Scientist: The target is a lysozyme inhibitor LprI family protein from Sphingomonadaceae, possibly just one domain of it, and the binder is a nanobody.

Target sequence: MLSALLLLLAQDKPIDCDKDQSQLALNICADEAFQAADAALNRQWGISYARMKALDFSYDKDRREGDRSLGYAPALLESQRAWLKYRGAQCAVEGQYMRGGSGEPMLYSTCMAGLTRDRTNFLAKLLEDR

Starting nanobody: QVQLVESGGGSVQAGGSLRLSCAASGNIFGIIYLGWFRQAPGKEREGVAALIRQALLTYYADSVKGRFTVSLDNAKNTVYLQMNSLKPEDTALYYCAANVFLNFLGPLNPAAYNYWGQGTQVTVSA

Co-folded model of the target and the binder:
């Protein structure tokens, strides 16, 4: 049974991510960088997915007989699901470079932050090309 | 193997600015830390500014905080050091460095790094 007290104790540690270079601080700060990147991804996903649905709605108004194309939004959703599995698996591999060491969480989280930022940029760039 | 090439050094008067560049090439996917170090004559090499590449976490020596900014252009695989409000004490040979394996040393520790550029001279006159 996990308690809210354990979560509160974790929040009481003042980590200065600008200065503290201990491995514990680096692990925590890398996770915070990932959490920020993930929040940005979720915001961009909503925008990009809604645009793809709008393009599909416009296309469907003039769809010809026998056109069985899937559509922009379903294709993007499948791509996003596959990418999420890829993100977790790839960053697990990068964490293994420090298997058994205190730096493994840092490697995992920095990989997660970087891949997530790159995906957010891809989703945003899709809107520029249309 | 990673190659690092610095540029942008030169002479300026106190209060001036310079921007150093470090182009990274080779097997760069594994880079964890990117850092700037400096060595004045008769002194040991010291950390100036560094970043954790994929997280974009940045670290500065106290002596340069607020005056220097490290940044990364992923598209060009180039790290920059913007140096403002330069002082004669900033005169040194500046090195770009990278690591691809953690050895549990912080980003401003030169012993954390396995790849080094040849250096670029910065001279600040009074």
């Amino acid at each position: 049974m996990l308690s809210a007290l354990l979560l509160l104790l974790a929040q009481d540690k003042p980590i200065d991510c600008d200065k503290d270079q201990s491995q514990l601080a680096l692990n925590i700060c890398a996770d915070e960088a990932f959490q920020a990147a993930d929040a940005a991804l979720n915001r961009q996903w909503g925008i990009s997915y809604a645009r793809m649905k709008a393009l599909d709605f416009s296309y469907d108004k003039d769809r010809r007989e026998g056109d069985r194309s899937l559509g922009y939004a379903p294709a993007l959703l499948e791509s996003q699901r596959a990418w999420l599995k890829y993100r977790g698996a790839q960053c697990a591999v990068e964490g293994q470079y420090m298997r058994g060491g205190s730096g493994e969480p840092m490697l995992y989280s920095t990989c997660m932050a970087g891949l997530t930022r790159d995906r957010t940029n891809f989703l945003a760039k899709l809107l520029e090309d249309r | 193997q990673v190659q690092l090439v610095e540029s942008g050094g030169g002479s300026v008067q106190a209060g001036g600015s310079l921007r150093l560049s470090c182009a990274a090439s080779g097997n760069i996917f594994g880079i964890i830390y990117l850092g700037w170090f400096r060595q004045a004559p008769g002194k040991e090499r010291e950390g100036v500014a560094a970043l954790i590449r994929q997280a974009l976490l940045t670290y500065y020596a106290d002596s340069v905080k607020g005056r220097f900014t490290v940044s990364l252009d992923n598209a060009k695989n180039t790290v920059y050091l913007q140096m403002n409000s330069l002082k004669p004490e900033d005169t040194a040979l500046y090195y770009c460095a990278a690591n691809v394996f953690l050895n549990f040393l912080g980003p401003l520790n030169p012993a954390a790094y396995n790849y080094w550029g040849q250096g670029t001279q910065v001279t600040v006159s009074a």

How does this design sit?

Colleague: The structures and outcomes here are all computed, with no experimental test behind them. Numbering is sequential along each chain, not by an antibody scheme.

The nanobody covers a mostly helical face. In CDR1, Ile32 and Tyr33 meet target Leu107 and Met106. In CDR2, Ile52 also meets Met106, residues 54 to 56 lie along the helix bearing Thr110 and Arg117, and Leu57 and Tyr59 reach toward Cys29 and the loop around Gln21. In CDR3, Leu102 and Phe104 cover target Met98, while Pro107 and Leu108 flank Gln21. This is our initial working design.

Scientist: What happens with L57W in CDR2 and L108H in CDR3?

Colleague: Predicted binding is weaker, so neither is kept. Leu57 rests against target Cys29, and Leu108 lies against Gln21, hydrogen bonding to it through the backbone. The variant cannot be placed reliably, so its contacts are unknown. Tryptophan may be too bulky, but either mutation could be responsible.

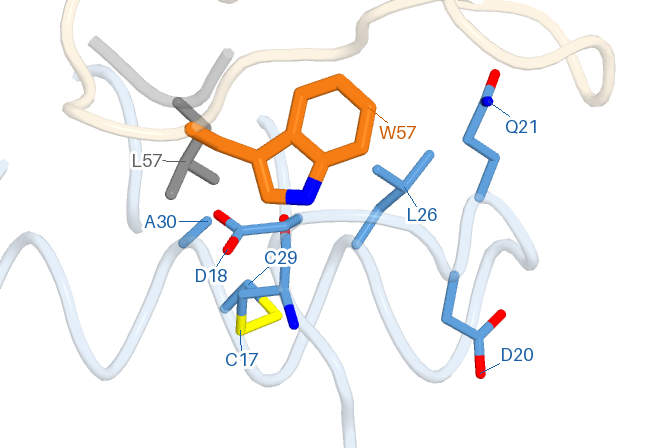
L57W near target Cys17, Leu26 and Cys29, with the variant laid onto the earlier pose, the old side chain gray, the new one orange and target residues blue. Throughout, dashed lines are the polar contacts of just the one model drawn; the discussion ignores those that don't recur across predictions.

Scientist: And Q54F with L56G, both in CDR2?

Colleague: This pair weakens predicted binding. Gln54 touches target Thr110 and Gly114 and makes a backbone hydrogen bond to Arg117, which Leu56 leans against. The variant's position is uncertain. Glycine removes the side chain beside Arg117 and may loosen the loop, while phenylalanine replaces a flexible polar group with a rigid ring.

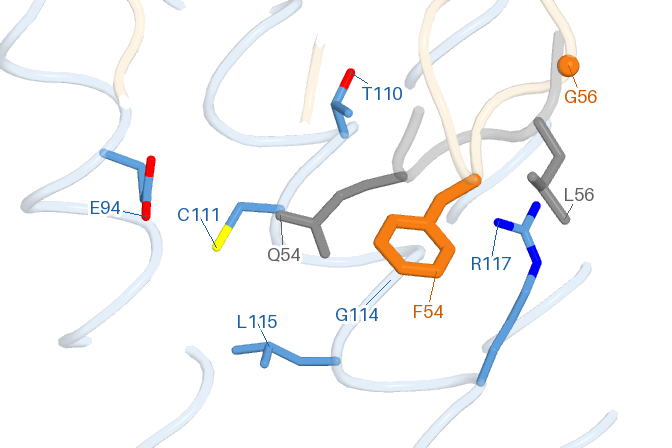
Q54F and L56G beside target Thr110, Gly114 and Arg117.

Scientist: What about Y59N alone?

Colleague: Predicted binding is weaker. The binder's Tyr59 spreads across target Asp18, Gln21 and Leu26, and with asparagine no dependable binding mode emerges. The short amide probably cannot cover the surface that the ring does.

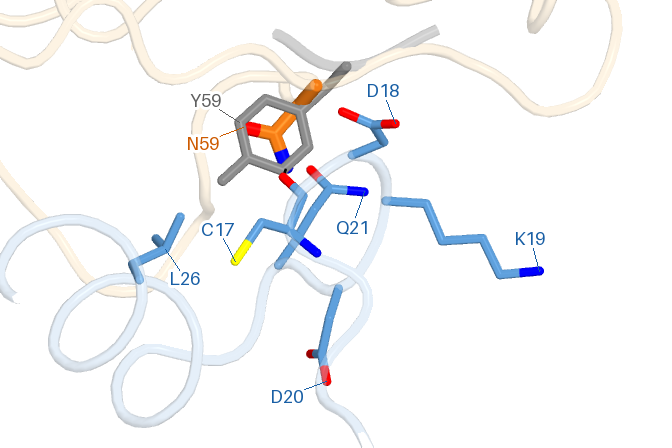
Y59N among target Asp18, Gln21 and Leu26.

Scientist: How do G106Q and L108S fare in CDR3?

Colleague: They give weaker predicted binding. Gly106 only grazes target Gln21, while Leu108 both touches and hydrogen bonds to it. With no trustworthy placement for the variant, the cause is unclear, though glycine may allow a loop shape or close approach that glutamine does not.

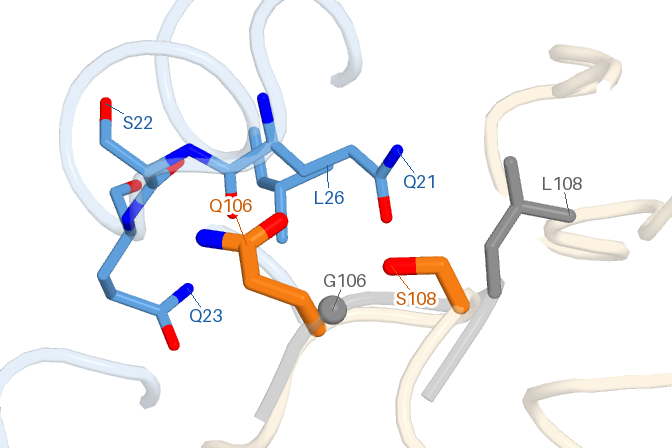
G106Q and L108S near target Gln21, Gln23 and Leu26, with the variant laid onto the earlier pose.

Scientist: What does F29Y in CDR1 do together with L108T?

Colleague: Predicted binding is stronger, and both enter the working design. Thr108 keeps leucine's contact and backbone hydrogen bond with target Gln21 and adds a side-chain hydrogen bond. A hydroxyl suits that amide, which plausibly explains the gain. Binder position 29 has no persistent target contact with either ring here, but an indirect contribution remains possible.

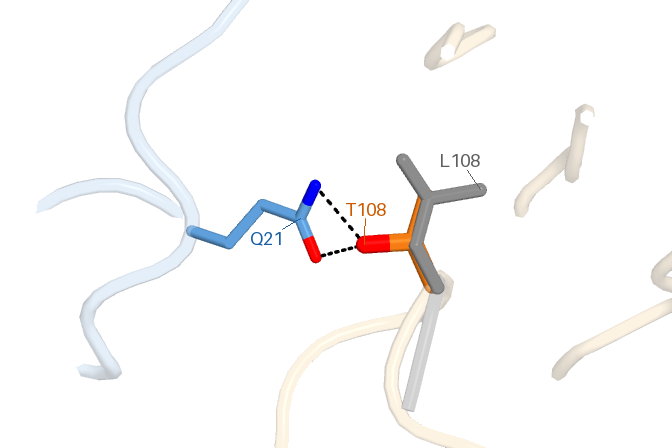
L108T beside target Gln21.

Scientist: And Y33L in CDR1 with G106P in CDR3?

Colleague: Predicted binding is much weaker. In the working design, Tyr33 just brushes target Leu26 and Met106, and Gly106 skims Gln21. The variant has no well-defined position, and such light contacts hardly explain the drop. Proline may distort CDR3, or the tyrosine ring may support the neighboring loops.

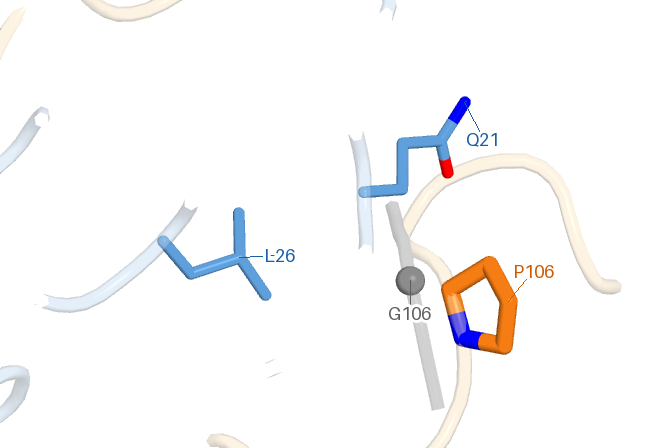
G106P near target Gln21 and Leu26.

Scientist: What comes of Q54R?

Colleague: It strengthens predicted binding and is carried forward. Like glutamine, Arg54 touches target Thr110 and makes a backbone hydrogen bond to Arg117. It also forms a salt bridge with Glu94, contacts Cys111 and shares a backbone hydrogen bond with Gly114. This mutation comes alone, so the gain is its own, probably because the long side chain can follow the helix and bring a positive charge to the glutamate.

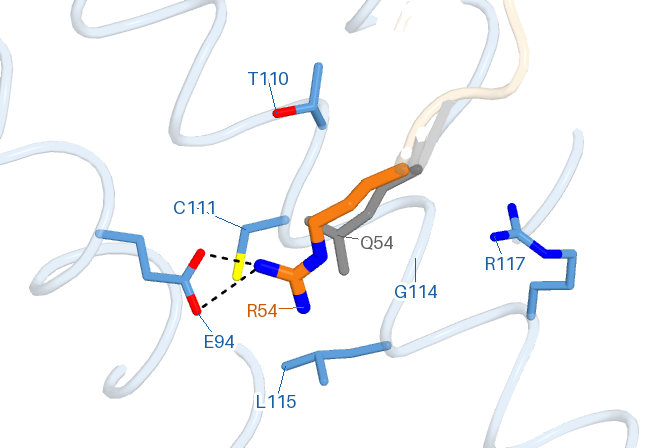
Q54R with target Glu94, Thr110, Cys111, Gly114 and Arg117.

Scientist: How about I32L in CDR1 and F104E in CDR3?

Colleague: The pair gives stronger predicted binding and joins the working design. Leu32 keeps isoleucine's contact with target Leu107 and also reaches Met106. Glu104 still lies against Met98, as phenylalanine does, and adds hydrogen bonds to the backbone and side chain of target Ser102. Its carboxylate seems well matched to that loop's hydrogen bond donors, though either mutation could supply the gain.

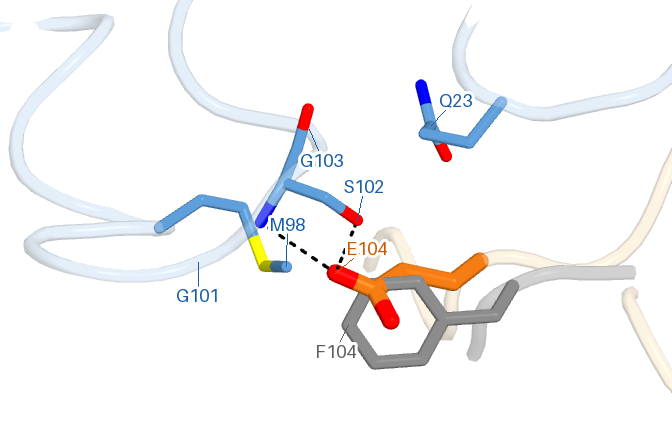
F104E beside target Met98, Ser102 and Gly103.

Scientist: What about G30F, I52V and N99Q, one in each CDR?

Colleague: Predicted binding is stronger, so all three stay. Val52 touches target Met106 just as isoleucine does, and binder positions 30 and 99 make no lasting target contact before or after. Elsewhere, Tyr59 gains contact with target Lys19 and Leu102 loses target Met106. These shifts offer no clear explanation; the loops may simply settle differently.

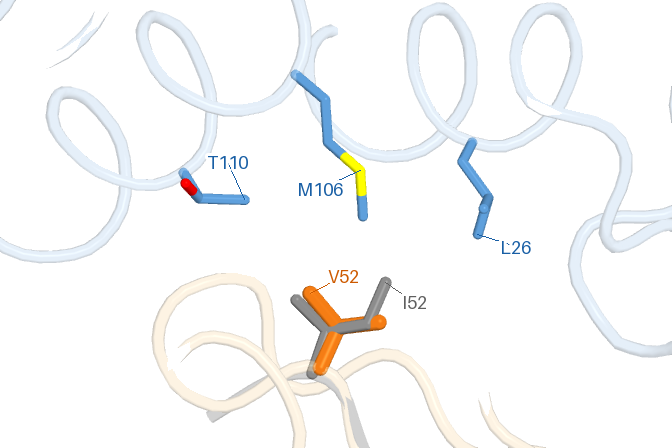
I52V near target Leu26, Met106 and Thr110.

Scientist: What does A55W do in CDR2?

Colleague: It makes predicted binding much weaker. Ala55 sits lightly against target Ala30, Ala33, Thr110, Ala113 and Arg117, and the tryptophan variant finds no reliable fit. Light contact need not mean spare room: the alanine faces closely set helices, where a large ring probably cannot be accommodated.

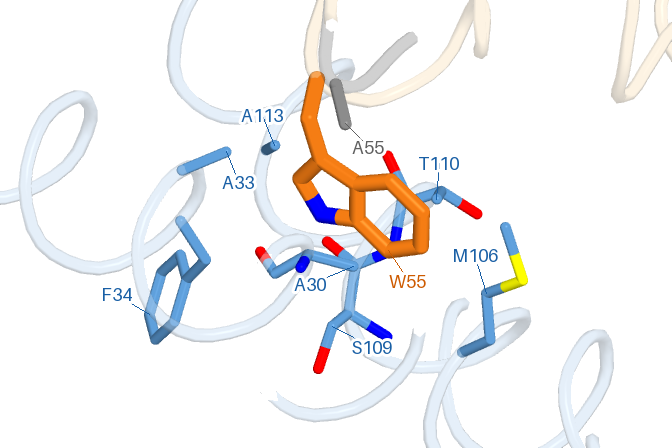
A55W among target Ala30, Ala33, Thr110 and Ala113, with the variant laid onto the earlier pose.

Scientist: And R54Y with T108N?

Colleague: Weaker predicted binding results. Tyr54 retains target Thr110 and the backbone bond to Arg117, but loses the Glu94 salt bridge and the Cys111 contact. Asn108 stays against Gln21 with its backbone bond, yet lacks threonine's side-chain hydrogen bond. Each gives up a polar interaction, so both may contribute.

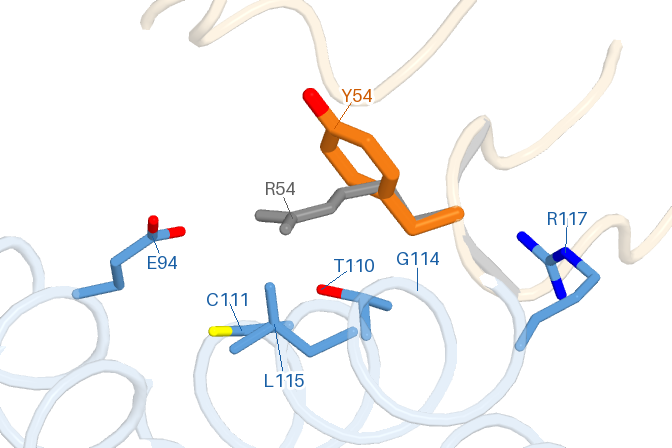
R54Y with target Glu94, Thr110, Cys111 and Arg117.

Scientist: What about T108H by itself?

Colleague: Predicted binding is weaker. His108 keeps the contact and backbone bond with target Gln21, but the side-chain hydrogen bond disappears. Nearby, the binder's Pro107 loses target Leu26, while Glu104 picks up Gln23. Being polar is apparently not enough here; the group probably needs the placement that a short hydroxyl side chain provides.

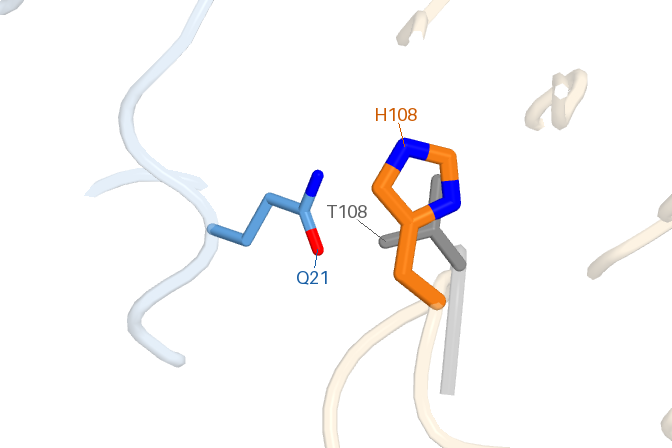
T108H beside target Gln21.

Scientist: How do Y59R, F101W and T108S fare together?

Colleague: Predicted binding is far weaker. Tyr59 now hydrogen bonds to the backbone of target Cys17. Arg59 keeps that bond and adds one to the Asp20 backbone, but loses contact with Asp18 and Leu26. Trp101 reaches target Tyr97, where phenylalanine has no stable contact. Ser108 keeps the Gln21 hydrogen bonds without threonine's packing, and Leu32 loses target Thr110. The new contacts may not repay the lost packing, though no single mutation can be blamed.

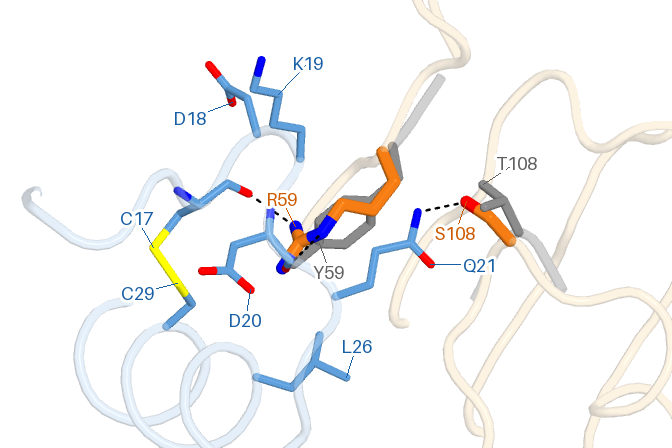
Y59R and T108S near target Cys17, Asp20, Gln21 and Leu26.

Scientist: And F30Y with L57V?

Colleague: These also make predicted binding much weaker. Tyr30 gains contact with target Tyr97, but Val57 only skirts Cys17, Cys29 and Ala33, whereas leucine rests firmly on Cys29. The binder's Tyr59 also loses Lys19, and Ala55 gains Thr110. Valine may be too short for its site, although the tyrosine could share responsibility.

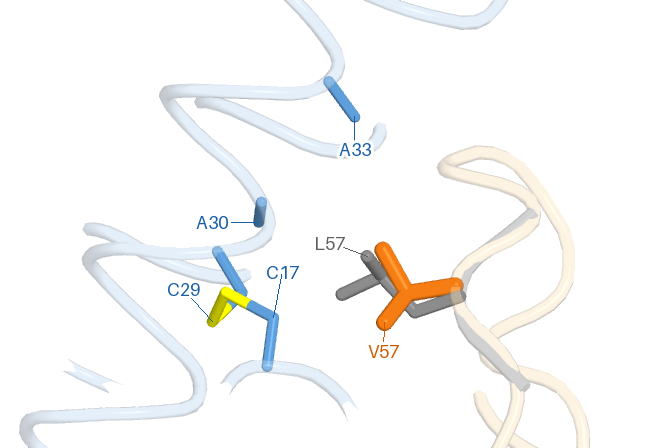
L57V near target Cys17, Cys29 and Ala33.

Scientist: What happens with Y29R and L56I?

Colleague: Predicted binding is weaker. In the current working design, Tyr29 lies against target Glu94 and hydrogen bonds to it. Arg29 holds no consistent target contact, despite its complementary charge. Ile56 touches Arg117 as leucine does, so losing the tyrosine's interactions is the likelier cause.

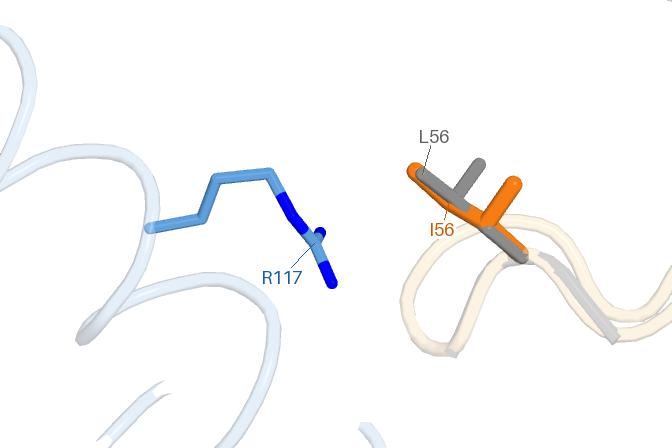
L56I beside target Arg117.

Scientist: What about Y33F with T108S?

Colleague: Predicted binding is essentially unchanged, and the working design stays as it is. Phe33 touches target Met106 as tyrosine does. Ser108 preserves the hydrogen bonds to Gln21 while giving up the packing. The binder's Leu102 gains target Met106 as Val52 loses it. Unless the effects cancel, the ring is sufficient at 33 and the hydroxyl at 108. That points away from serine as the main problem in the earlier variants containing it.

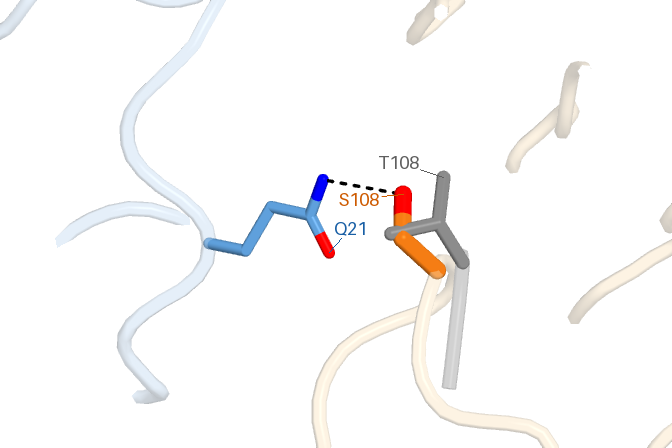
T108S beside target Gln21.

Scientist: How about F30I, L32I and V52I?

Colleague: The combination weakens predicted binding. Ile30, like phenylalanine, has no sustained target contact. Ile32 touches only Leu107, where leucine spans target Met106, Leu107 and Thr110, and Ile52 shifts from Met106 to Thr110. Tyr29 also loses Glu94 and Tyr59 loses Lys19, although Ala55, Leu57 and Leu102 gain contacts. Branching close to the backbone may fit this patch less well at 32, but the mutations cannot be separated.

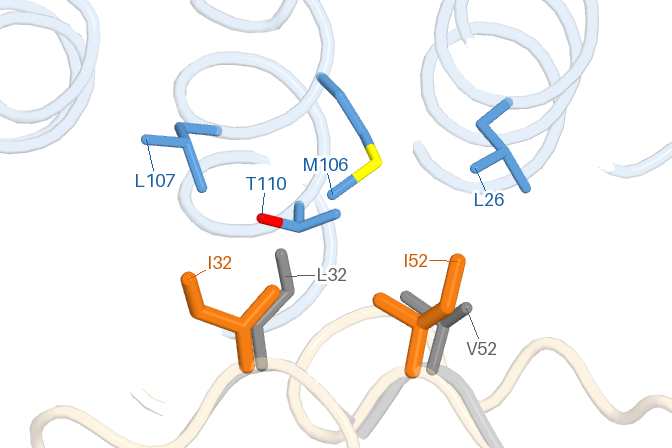
L32I and V52I near target Met106, Leu107 and Thr110.

Scientist: And R54Q with L56W?

Colleague: Predicted binding is weaker. Gln54 touches target Thr110 and Gly114 and keeps the backbone bond to Arg117, but gives up Glu94 and Cys111. Trp56 lies against Arg117 much as leucine does, and Leu102 regains target Met106. The lost salt bridge is the probable cause, in agreement with the gain from Q54R alone.

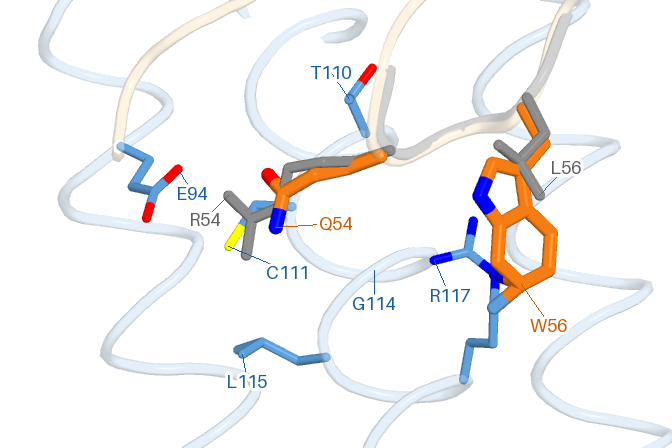
R54Q and L56W with target Glu94, Thr110 and Arg117.

Scientist: Which design comes out best overall?

Colleague: The one carrying F29Y, G30F, I32L, I52V, Q54R, N99Q, F104E and L108T. Its predicted binding is much stronger than the starting design's, and its interface is modelled with confidence.

Final nanobody: QVQLVESGGGSVQAGGSLRLSCAASGNIYFILYLGWFRQAPGKEREGVAALVRRALLTYYADSVKGRFTVSLDNAKNTVYLQMNSLKPEDTALYYCAAQVFLNELGPTNPAAYNYWGQGTQVTVSA

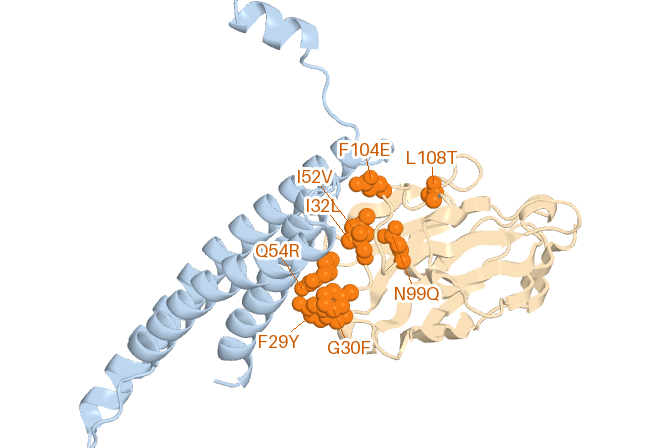
The whole final complex, with the target pale blue, the binder pale orange and side chains that differ from the start as orange spheres.

Scientist: So what does this target want from a binder?

Colleague: The predictions favor a hydrophobic center with well-placed polar groups around it. The binder's Leu32, Val52, Leu102 and an aromatic ring at 33 cover the patch around target Met106 and Leu107. Leu57 meets target Cys29, Leu56 lies against Arg117, and Tyr59 spans the Cys17 to Gln21 loop and Leu26, with Pro107 alongside.

Among the polar contacts, the best supported is arginine at 54, pairing with target Glu94, which Tyr29 also hydrogen bonds to. Position 108 favors a small hydroxyl side chain, threonine or serine, for target Gln21. Glutamate at 104 suits the target's Ser102 loop, though it never appears as a lone mutation.

Single mutations argue against a large ring at 55, asparagine at 59 and histidine at 108. Combined variants suggest, less firmly, keeping Gly106 and neither shortening nor enlarging Leu57. New contacts with target Tyr97 appear only in variants predicted to bind much more weakly, so the predictions favor preserving the existing fit over reaching for extra surface.